Researcher: Which surface does the binder cover? The target is a DUF2147 domain-containing protein from Moraxella, possibly just one domain of it, and the binder is an antibody Fv.

Target: MLKKVIAFLGCAWMLGASANARASETLVGTWQCTGHYAMIGTSSTFEVVDFITYELDGDYVSISRLRWQDLDVPSFVYLVKLQGKWQMSKDLLTQRHHFDELQVWGLNYLTDSPLNEAQLETLKDSIRRAFGISEQFPRVVVWQTADQFIINLHESENQYFKQNPPINQKVGDVICERLHHFESHNNS

Starting Fv: VH: EVKLVESGGGLVQPGGSLRLSCATSGFKFEYDDDAWVRQPPGKALEWLAFISSASNGGTTDYSASVKGRFTISRDNSQSILYLQMNTLRAEDSATYYCARTNFFFFGLHYWGQGTLVTVSA VL: QVLMTQTPLSLPVSLGDQASISCRSSQSLNIPFLGNSLEWYLQKPGQSPKLLIYKARFRESGVPDRFSGSGSGTDFTLKISRVEAEDLGVYYCFQSAYKPKTFGGGTKLEIK

This is the structural model for those sequences.
């Protein structure tokens, strides 16, 4: 797993998901994907919880909660909204993100020190770079059940990271679970 | 392997113009950004100009010392980065480097070997 | 514009000495989640700058472990535990957190 370490902004890992396999296994619907990451050589960690809705017409919308923790810094939370296009070819998910529609909010559960405008601009740039990874490299969808899948790196991305070693690593699998309440067709 | 090679430097009179080129080769992450940095003889490095990837909007930014006189641009089909330098001054005499970011941070990871520009009457 | 101040301007050493170079920014380079967007470069005579440290404390691939970066916010330090001849040159800090990005004034590491 260390050789398949995802980039610092693990959002690219969480946003890669789509349907493959039998009749009931489809990405159409709403999912919660959770990933955990550690900065190599530090005590800093971050968690990404991504709520993704994949629509039949090839649109997606995601709202991600990014929570960062360091032993020397109070924890903080960001919400990220992104949307774009998705498609599957066999088990390979590709996505195109509409970065001009990117929205970021700071949720300050532990401090009253939100990002200033310049800091927020830098964070948005970093988020666009991280999501750009999922445009350049497809994701591999591995179904566990009709309501659960895991996201793996494609081999081309593994080759890229051999020459460009990342500064963080994934802790465990990125697991995506279907949210049945969000998949109610009566909620339109 | 990522490589950057500058060309187009030389001797130019004050008020003149010069266009620098940076040929790039090797793997490029589609969201890496390109920059120009200069260094006058015996002096510190000075960041000059930035252009984001086309995938990230192709936006540009300039240091105050060159804004309005220099223009950064890129030909993605030929993998060439440009710096158009107009209204040159003696203070613009320097070695000019092109540079590229890495996916994981906004710092300049890849550097060319530099091209010398001399502005003198 | 973020002002980057390096000290000392010149640092004479004997081979085998420990060296310490300071960099101070006019505003915090620590952006929550992103960390400290502060890089260190070494430029040897006649060469292009080469990256040593990124994000204030991470060594670039191939950089010996005698180099270490530390600090947060506005105060940063590069240390060399045992100076070797190949370490001589000019060291620059660089902030990449805010536009326009800016270099420090440089610190020349040279033999006494």
């Amino acid at each position: 797993m260390l050789k398949k370490v995802i980039a610092f902004l693990g959002c690219a890992w969480m946003l890669g998901a789509s349907a493959n396999a039998r009749a009931s296994e489809t990405l159409v619907g709403t999912w919660q994907c959770t990933g955990h990451y550690a900065m190599i050589g530090t005590s800093s960690t971050f968690e990404v919880v991504d709520f993704i809705t994949y629509e039949l017409d090839g649109d997606y919308v995601s709202i991600s909660r990014l929570r960062w923790q360091d032993l020397d810094v109070p924890s903080f939370v960001y919400l990220v909204k992104l949307q774009g296009k998705w498609q599957m070819s066999k088990d390979l998910l590709t996505q195109r993100h509409h970065f001009d529609e990117l929205q970021v909010w700071g949720l300050n559960y532990l401090t009253d020190s939100p990002l200033n405008e310049a800091q927020l601009e830098t964070l948005k740039d970093s988020i666009r770079r991280a999501f750009g990874i999922s445009e350049q490299f497809p994701r591999v969808v591995v179904w566990q059940t009709a309501d659960q899948f895991i996201i793996n790196l494609h081999e081309s991305e593994n080759q890229y990271f051999k020459q460009n070693p990342p500064i963080n690593q994934k802790v465990g699998d990125v697991i995506c679970e279907r949210l049945h309440h969000f998949e109610s067709h009566n909620n339109s | 392997e990522v490589k950057l090679v500058e060309s187009g430097g030389g001797l130019v009179q004050p008020g003149g113009s010069l266009r620098l080129s940076c040929a790039t080769s090797g793997f490029k992450f589609e969201y890496d950004d390109d920059a120009w940095v200069r260094q006058p003889p015996g002096k510190a490095l000075e960041w000059l100009a930035f252009i984001s990837s086309a995938s990230n909007g192709g936006t540009t930014d300039y240091s105050a010392s060159v804004k309005g006189r220099f223009t950064i641009s890129r030909d993605n089909s030929q993998s060439i980065l440009y710096l158009q330098m107009n209204t040159l001054r003696a203070e613009d005499s320097a070695t000019y480097y092109c540079a590229r970011t890495n996916f994981f941070f906004f710092g300049l990871h890849y550097w060319g070997q530099g091209t010398l520009v001399t502005v003198s009457a | 514009q973020v002002l980057m101040t390096q000290t000392p301007l010149s640092l004479p050493v004997s081979l085998g000495d420990q060296a310490s170079i300071s960099c101070r920014s006019s505003q915090s380079l620590n952006i929550p989640f992103l960390g400290n967007s502060l890089e260190w470069y070494l430029q040897k005579p006649g060469q292009s700058p080469k990256l040593l440290i990124y994000k204030a404390r991470f060594r670039e691939s191939g950089v010996p472990d005698r180099f270490s970066g530390s600090g947060s916010g506005t105060d940063f330090t590069l240390k060399i535990s045992r100076v070797e001849a190949e370490d001589l040159g000019v060291y620059y800090c660089f902030q990449s957190a805010y536009k326009p990005k800016t270099f420090g004034g440089g610190t020349k590491l040279e033999i006494k």

Modeller: It covers a helical stretch from Ala118 to Gln136, a neighbouring patch around Trp68, Phe76 and Tyr78, and the segment from Tyr160 to Ile167. All structures and binding outcomes here are computed, not measured. Numbering is sequential along each chain. Binder residues carry VH or VL, and unlabelled ones belong to the target.

Researcher: What does VH N102T do in CDR-H3, where the asparagine's backbone hydrogen-bonds to Arg129?

Modeller: Predicted binding is about the same, so the parent sequence stays. Threonine keeps that bond, presumably because it needs only the main chain.

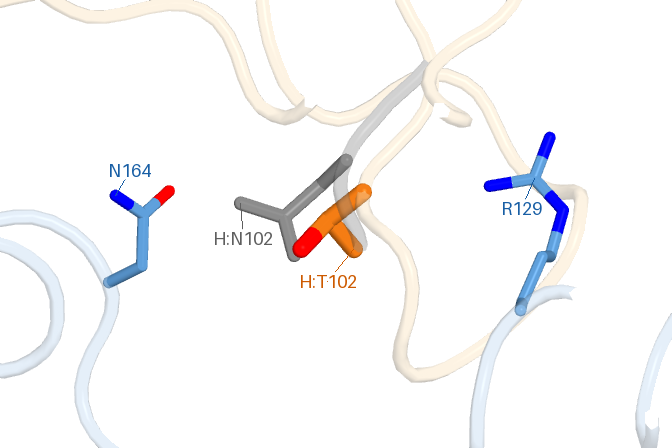
VH N102T near Arg129 and Asn164, with the old side chain gray, the new one orange and target residues blue. These views use one predicted model apiece and draw its polar contacts as dashes; the discussion ignores those that don't recur across predictions.

Researcher: Take VH F103V together with VL N30F. The CDR-H3 phenylalanine lies against Arg129, Ala130 and Ile133, while the CDR-L1 asparagine only grazes Gln119.

Modeller: This candidate comes out ahead in the prediction and becomes the parent sequence. VH Val103 meets Ile133 and Tyr160, and VL Phe30 reaches Trp68. Both pair nonpolar surfaces, which may explain the gain, but neither change can be credited alone.

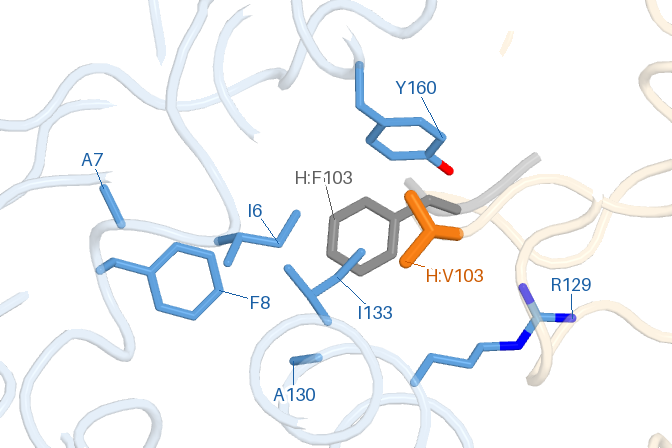
VH F103V with Arg129, Ala130, Ile133 and Tyr160.

Researcher: In CDR-H1, VH Phe27 rests on Phe137 and Tyr160. What about F27I?

Modeller: Predicted affinity holds roughly level, and the change is not kept. Isoleucine only brushes Tyr160, Gln163 and Asn164, and a few contacts elsewhere drop out. Close aromatic packing seems dispensable here.

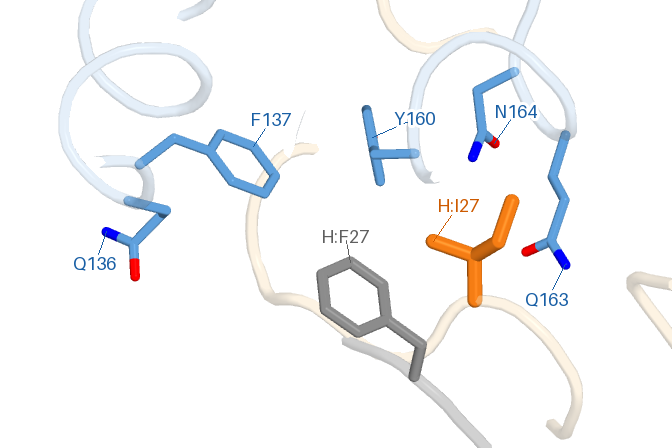
VH F27I with Phe137, Tyr160, Gln163 and Asn164.

Researcher: And VH F27R, replacing the same ring beside Phe137 and Tyr160?

Modeller: That is predicted to diminish binding, so phenylalanine stays. Arginine hydrogen-bonds to Asn164, and new contacts appear elsewhere, but the backbone bonds from VH Lys28 and VH Glu30 to Gln136 disappear. A hydrophobic side chain may help seat this loop in a way a charged one cannot.

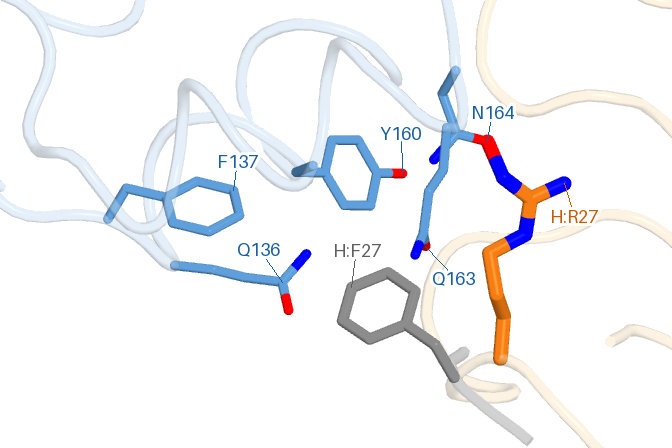
VH F27R with Gln136, Phe137, Tyr160 and Asn164.

Researcher: VL Phe33, in CDR-L1, sits among Leu66, Trp68 and Tyr78. How does F33K fare?

Modeller: Predicted binding is far weaker, and the candidate is dropped. The prediction gives no reliable placement for the binder, so new contacts cannot be described. Lysine probably suits this patch poorly because it removes a broad nonpolar face and brings a charge among hydrophobic side chains.

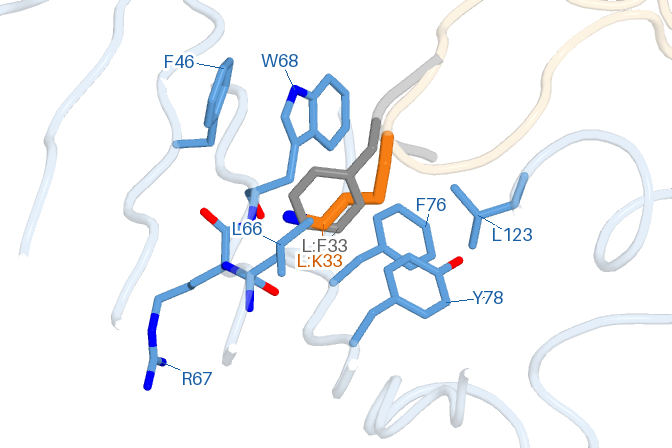
VL F33K laid onto the parent sequence's pose, with Phe46, Leu66, Trp68, Phe76 and Tyr78.

Researcher: What happens with VH Y110H, where the CDR-H3 tyrosine hydrogen-bonds to Asn164?

Modeller: The two are about even by the score, and tyrosine is retained. Histidine makes no lasting contact with the target, which suggests that the hydrogen bond contributes little.

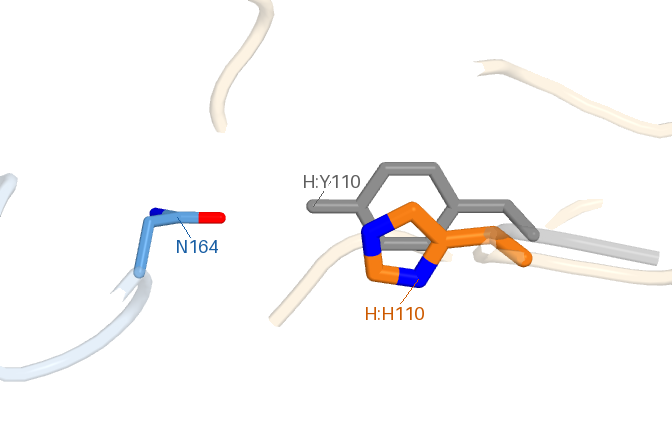
VH Y110H with Asn164.

Researcher: How about VH F27G, at the ring that touches Phe137 and Tyr160?

Modeller: It comes out behind in the prediction and is set aside. Glycine has no stable target contact, and the binder shifts. Despite some new contacts, VH Lys28 loses its backbone bond to Gln136, and VH Phe29 leaves Gly132 and Ile133. With isoleucine tolerated but neither arginine nor glycine, hydrophobic bulk here probably supports CDR-H1.

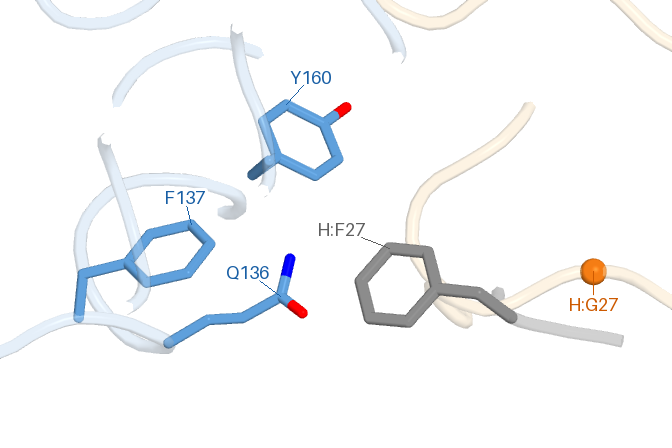
VH F27G with Gln136, Phe137 and Tyr160.

Researcher: VL Leu34, in CDR-L1, lies against Thr122, Leu123 and Ser126. What does L34V give?

Modeller: Predicted affinity is higher, and this becomes the parent sequence. Valine keeps the Leu123 contact. Elsewhere VH Tyr31 stops packing against Arg129, while VH Glu30 and VH Asp33 come near the like charges of Glu135 and Asp125. The contacts do not explain the gain, though a shorter side chain may fit more easily against the helix.

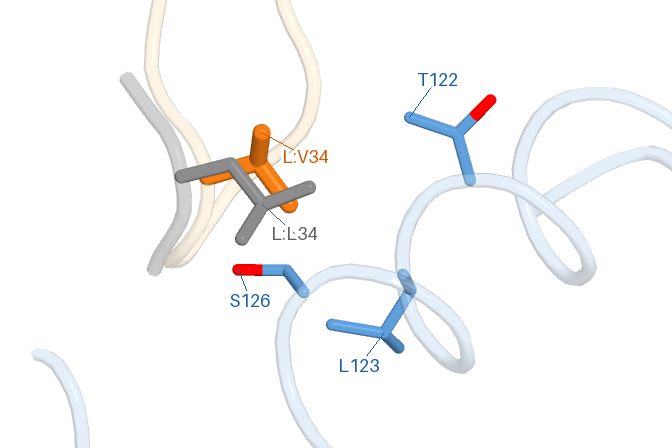
VL L34V with Thr122, Leu123 and Ser126.

Researcher: Consider VL I31V with VL Y98F. The CDR-L1 isoleucine touches Gln119 and Thr122, and the CDR-L3 tyrosine touches Ala118 and Gln119.

Modeller: The prediction barely moves, and neither change is carried forward. Both new residues keep the same partners, while VL Pro32 picks up Leu115 and VL Val34 picks up Thr122. The missing methyl and hydroxyl apparently matter little in combination.

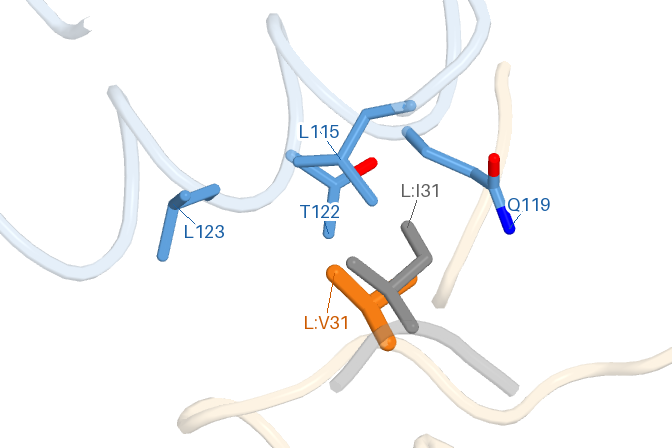
VL I31V with Leu115, Gln119, Thr122 and Leu123.

Researcher: VH Tyr31, in CDR-H1, contacts Phe99, Gly132 and Glu135, and hydrogen-bonds to that glutamate. What about Y31F?

Modeller: Predicted binding is essentially unchanged, so the parent sequence stands. The ring still lies on Phe99 and Gly132, without the bond to Glu135. An exposed hydrogen bond competes with water, which may be why it is expendable.

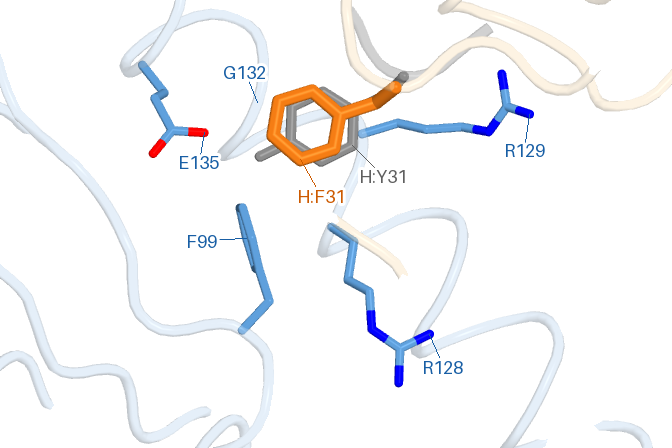
VH Y31F with Phe99, Gly132 and Glu135.

Researcher: And VH T101V, where the CDR-H3 threonine hydrogen-bonds to Arg129?

Modeller: It is inferior by the score and is not adopted. Valine makes only glancing contact with Arg129. VH Asn102 also loses a bond to Asn164, and VH Phe27 parts from Gln136. Since valine is nearly threonine's shape, the likely cause is the missing hydroxyl, which offered the arginine a polar partner.

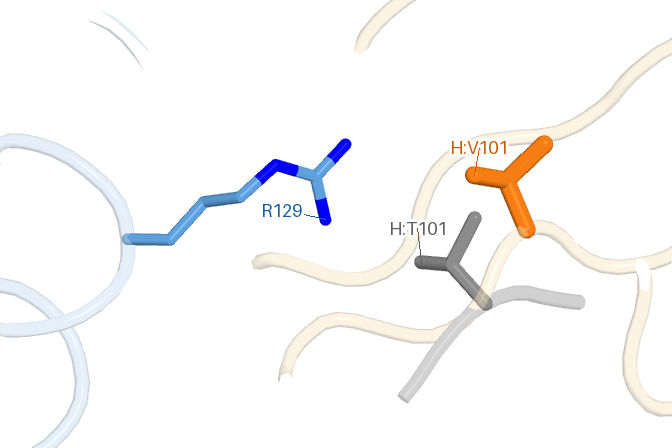
VH T101V with Arg129.

Researcher: What if VH Y31F and VL I31V come together? The tyrosine meets Phe99, Gly132 and Glu135, and the isoleucine meets Gln119 and Thr122.

Modeller: This candidate roughly ties with the parent sequence in the prediction and does not replace it. Both residues pack against the same neighbours, although the hydrogen bond to Glu135 is gone. Retained nonpolar contact seems sufficient.

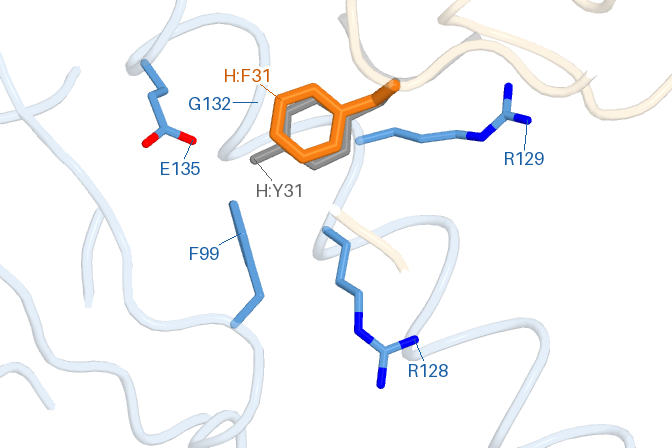
VH Y31F with Phe99, Arg129, Gly132 and Glu135.

Researcher: What does VL I31V do alone, beside Gln119 and Thr122?

Modeller: Predicted affinity is much the same, and isoleucine stays. Valine reaches both residues, so the extra methyl appears unnecessary. VL Val34 adds a contact with Thr122, and VL Arg57 one with Gly41, without evident benefit.

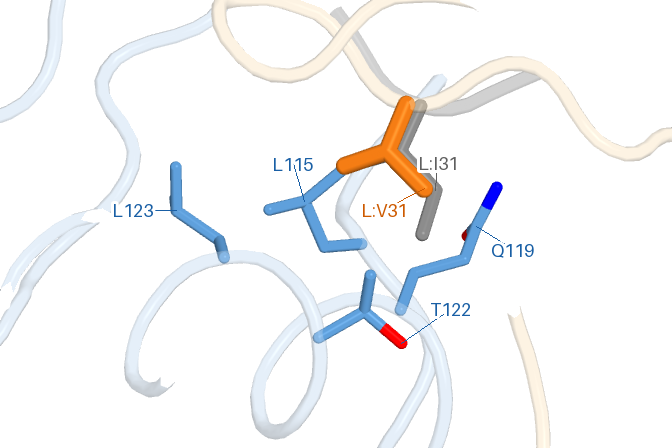
VL I31V with Gln119, Thr122 and Leu123.

Researcher: VH Phe104, in CDR-H3, covers Phe161, Asn164, Pro165 and Pro166. How does F104I compare?

Modeller: It is neither superior nor inferior by the score, and is not kept. Isoleucine holds Phe161 and Pro166 but gives up Asn164 and Pro165. The hydrophobic contacts it preserves may be the useful ones.

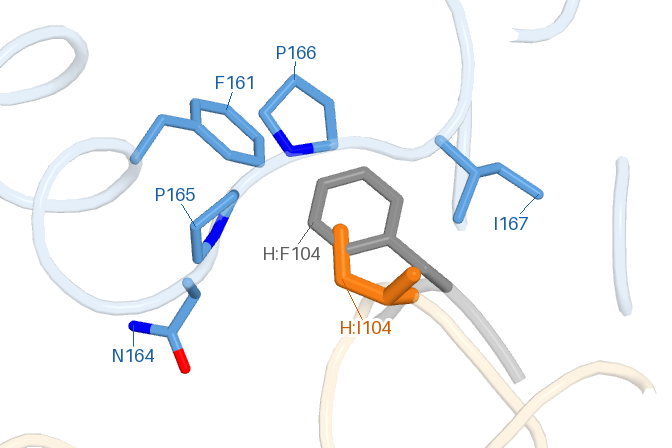
VH F104I with Phe161, Asn164, Pro165 and Pro166.

Researcher: What about VH Y31F with VL F58I? The tyrosine contacts Phe99, Gly132 and Glu135, and the CDR-L2 phenylalanine contacts Ile40 and Ile167.

Modeller: Predicted binding stays about level, leaving the parent sequence in place. VH Phe31 keeps its packing without the hydrogen bond. VL Ile58 retains only Ile167, which VH Phe104 now touches too. The Ile40 contact looks dispensable, at least in this pairing.

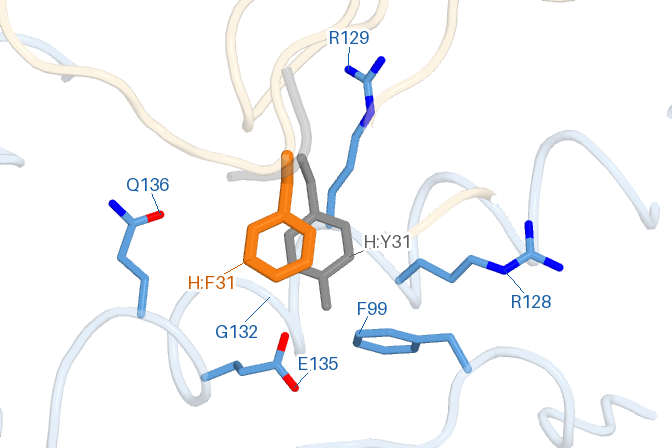
VH Y31F with Phe99, Gly132, Glu135 and Gln136.

Researcher: Which design is best overall?

Modeller: The one carrying VH F103V, VL N30F and VL L34V. Its predicted binding is far stronger than that of the starting Fv, though confidence in the modelled interface is only moderate.

Final Fv: VH: EVKLVESGGGLVQPGGSLRLSCATSGFKFEYDDDAWVRQPPGKALEWLAFISSASNGGTTDYSASVKGRFTISRDNSQSILYLQMNTLRAEDSATYYCARTNVFFFGLHYWGQGTLVTVSA VL: QVLMTQTPLSLPVSLGDQASISCRSSQSLFIPFVGNSLEWYLQKPGQSPKLLIYKARFRESGVPDRFSGSGSGTDFTLKISRVEAEDLGVYYCFQSAYKPKTFGGGTKLEIK

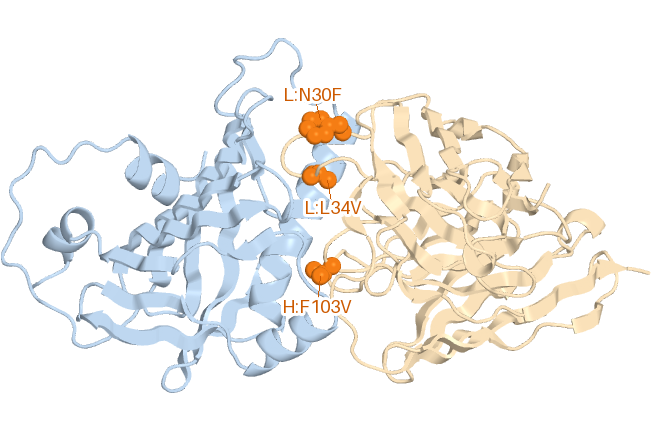
The whole final complex, with the target pale blue, the binder pale orange and side chains that differ from the start as orange spheres.

Researcher: So what does this target want from a binder?

Modeller: The predictions favor hydrophobic side chains from CDR-L1 against the patch around Trp68. VL Phe33, which in the final model meets Phe46, Leu66 and Leu123, appears central, and a compact valine at VL 34 is preferred to leucine. Phenylalanine at VL 30 and valine at VH 103 are favored as a pair.

At Arg129 they favor a polar partner, the hydroxyl of VH Thr101. In the model, VH Asp33 also forms a salt bridge to that arginine and VH Phe106 lies along the helix, though neither is varied. VH 27 appears to need hydrophobic bulk, either phenylalanine or isoleucine, with the neighbouring backbone bonded to Gln136.

The predictions tolerate conservative changes at VH 31, 102, 104 and 110 and at VL 31, and within pairs at VL 58 and 98. They argue against arginine or glycine at VH 27, valine at VH 101 and, above all, lysine at VL 33.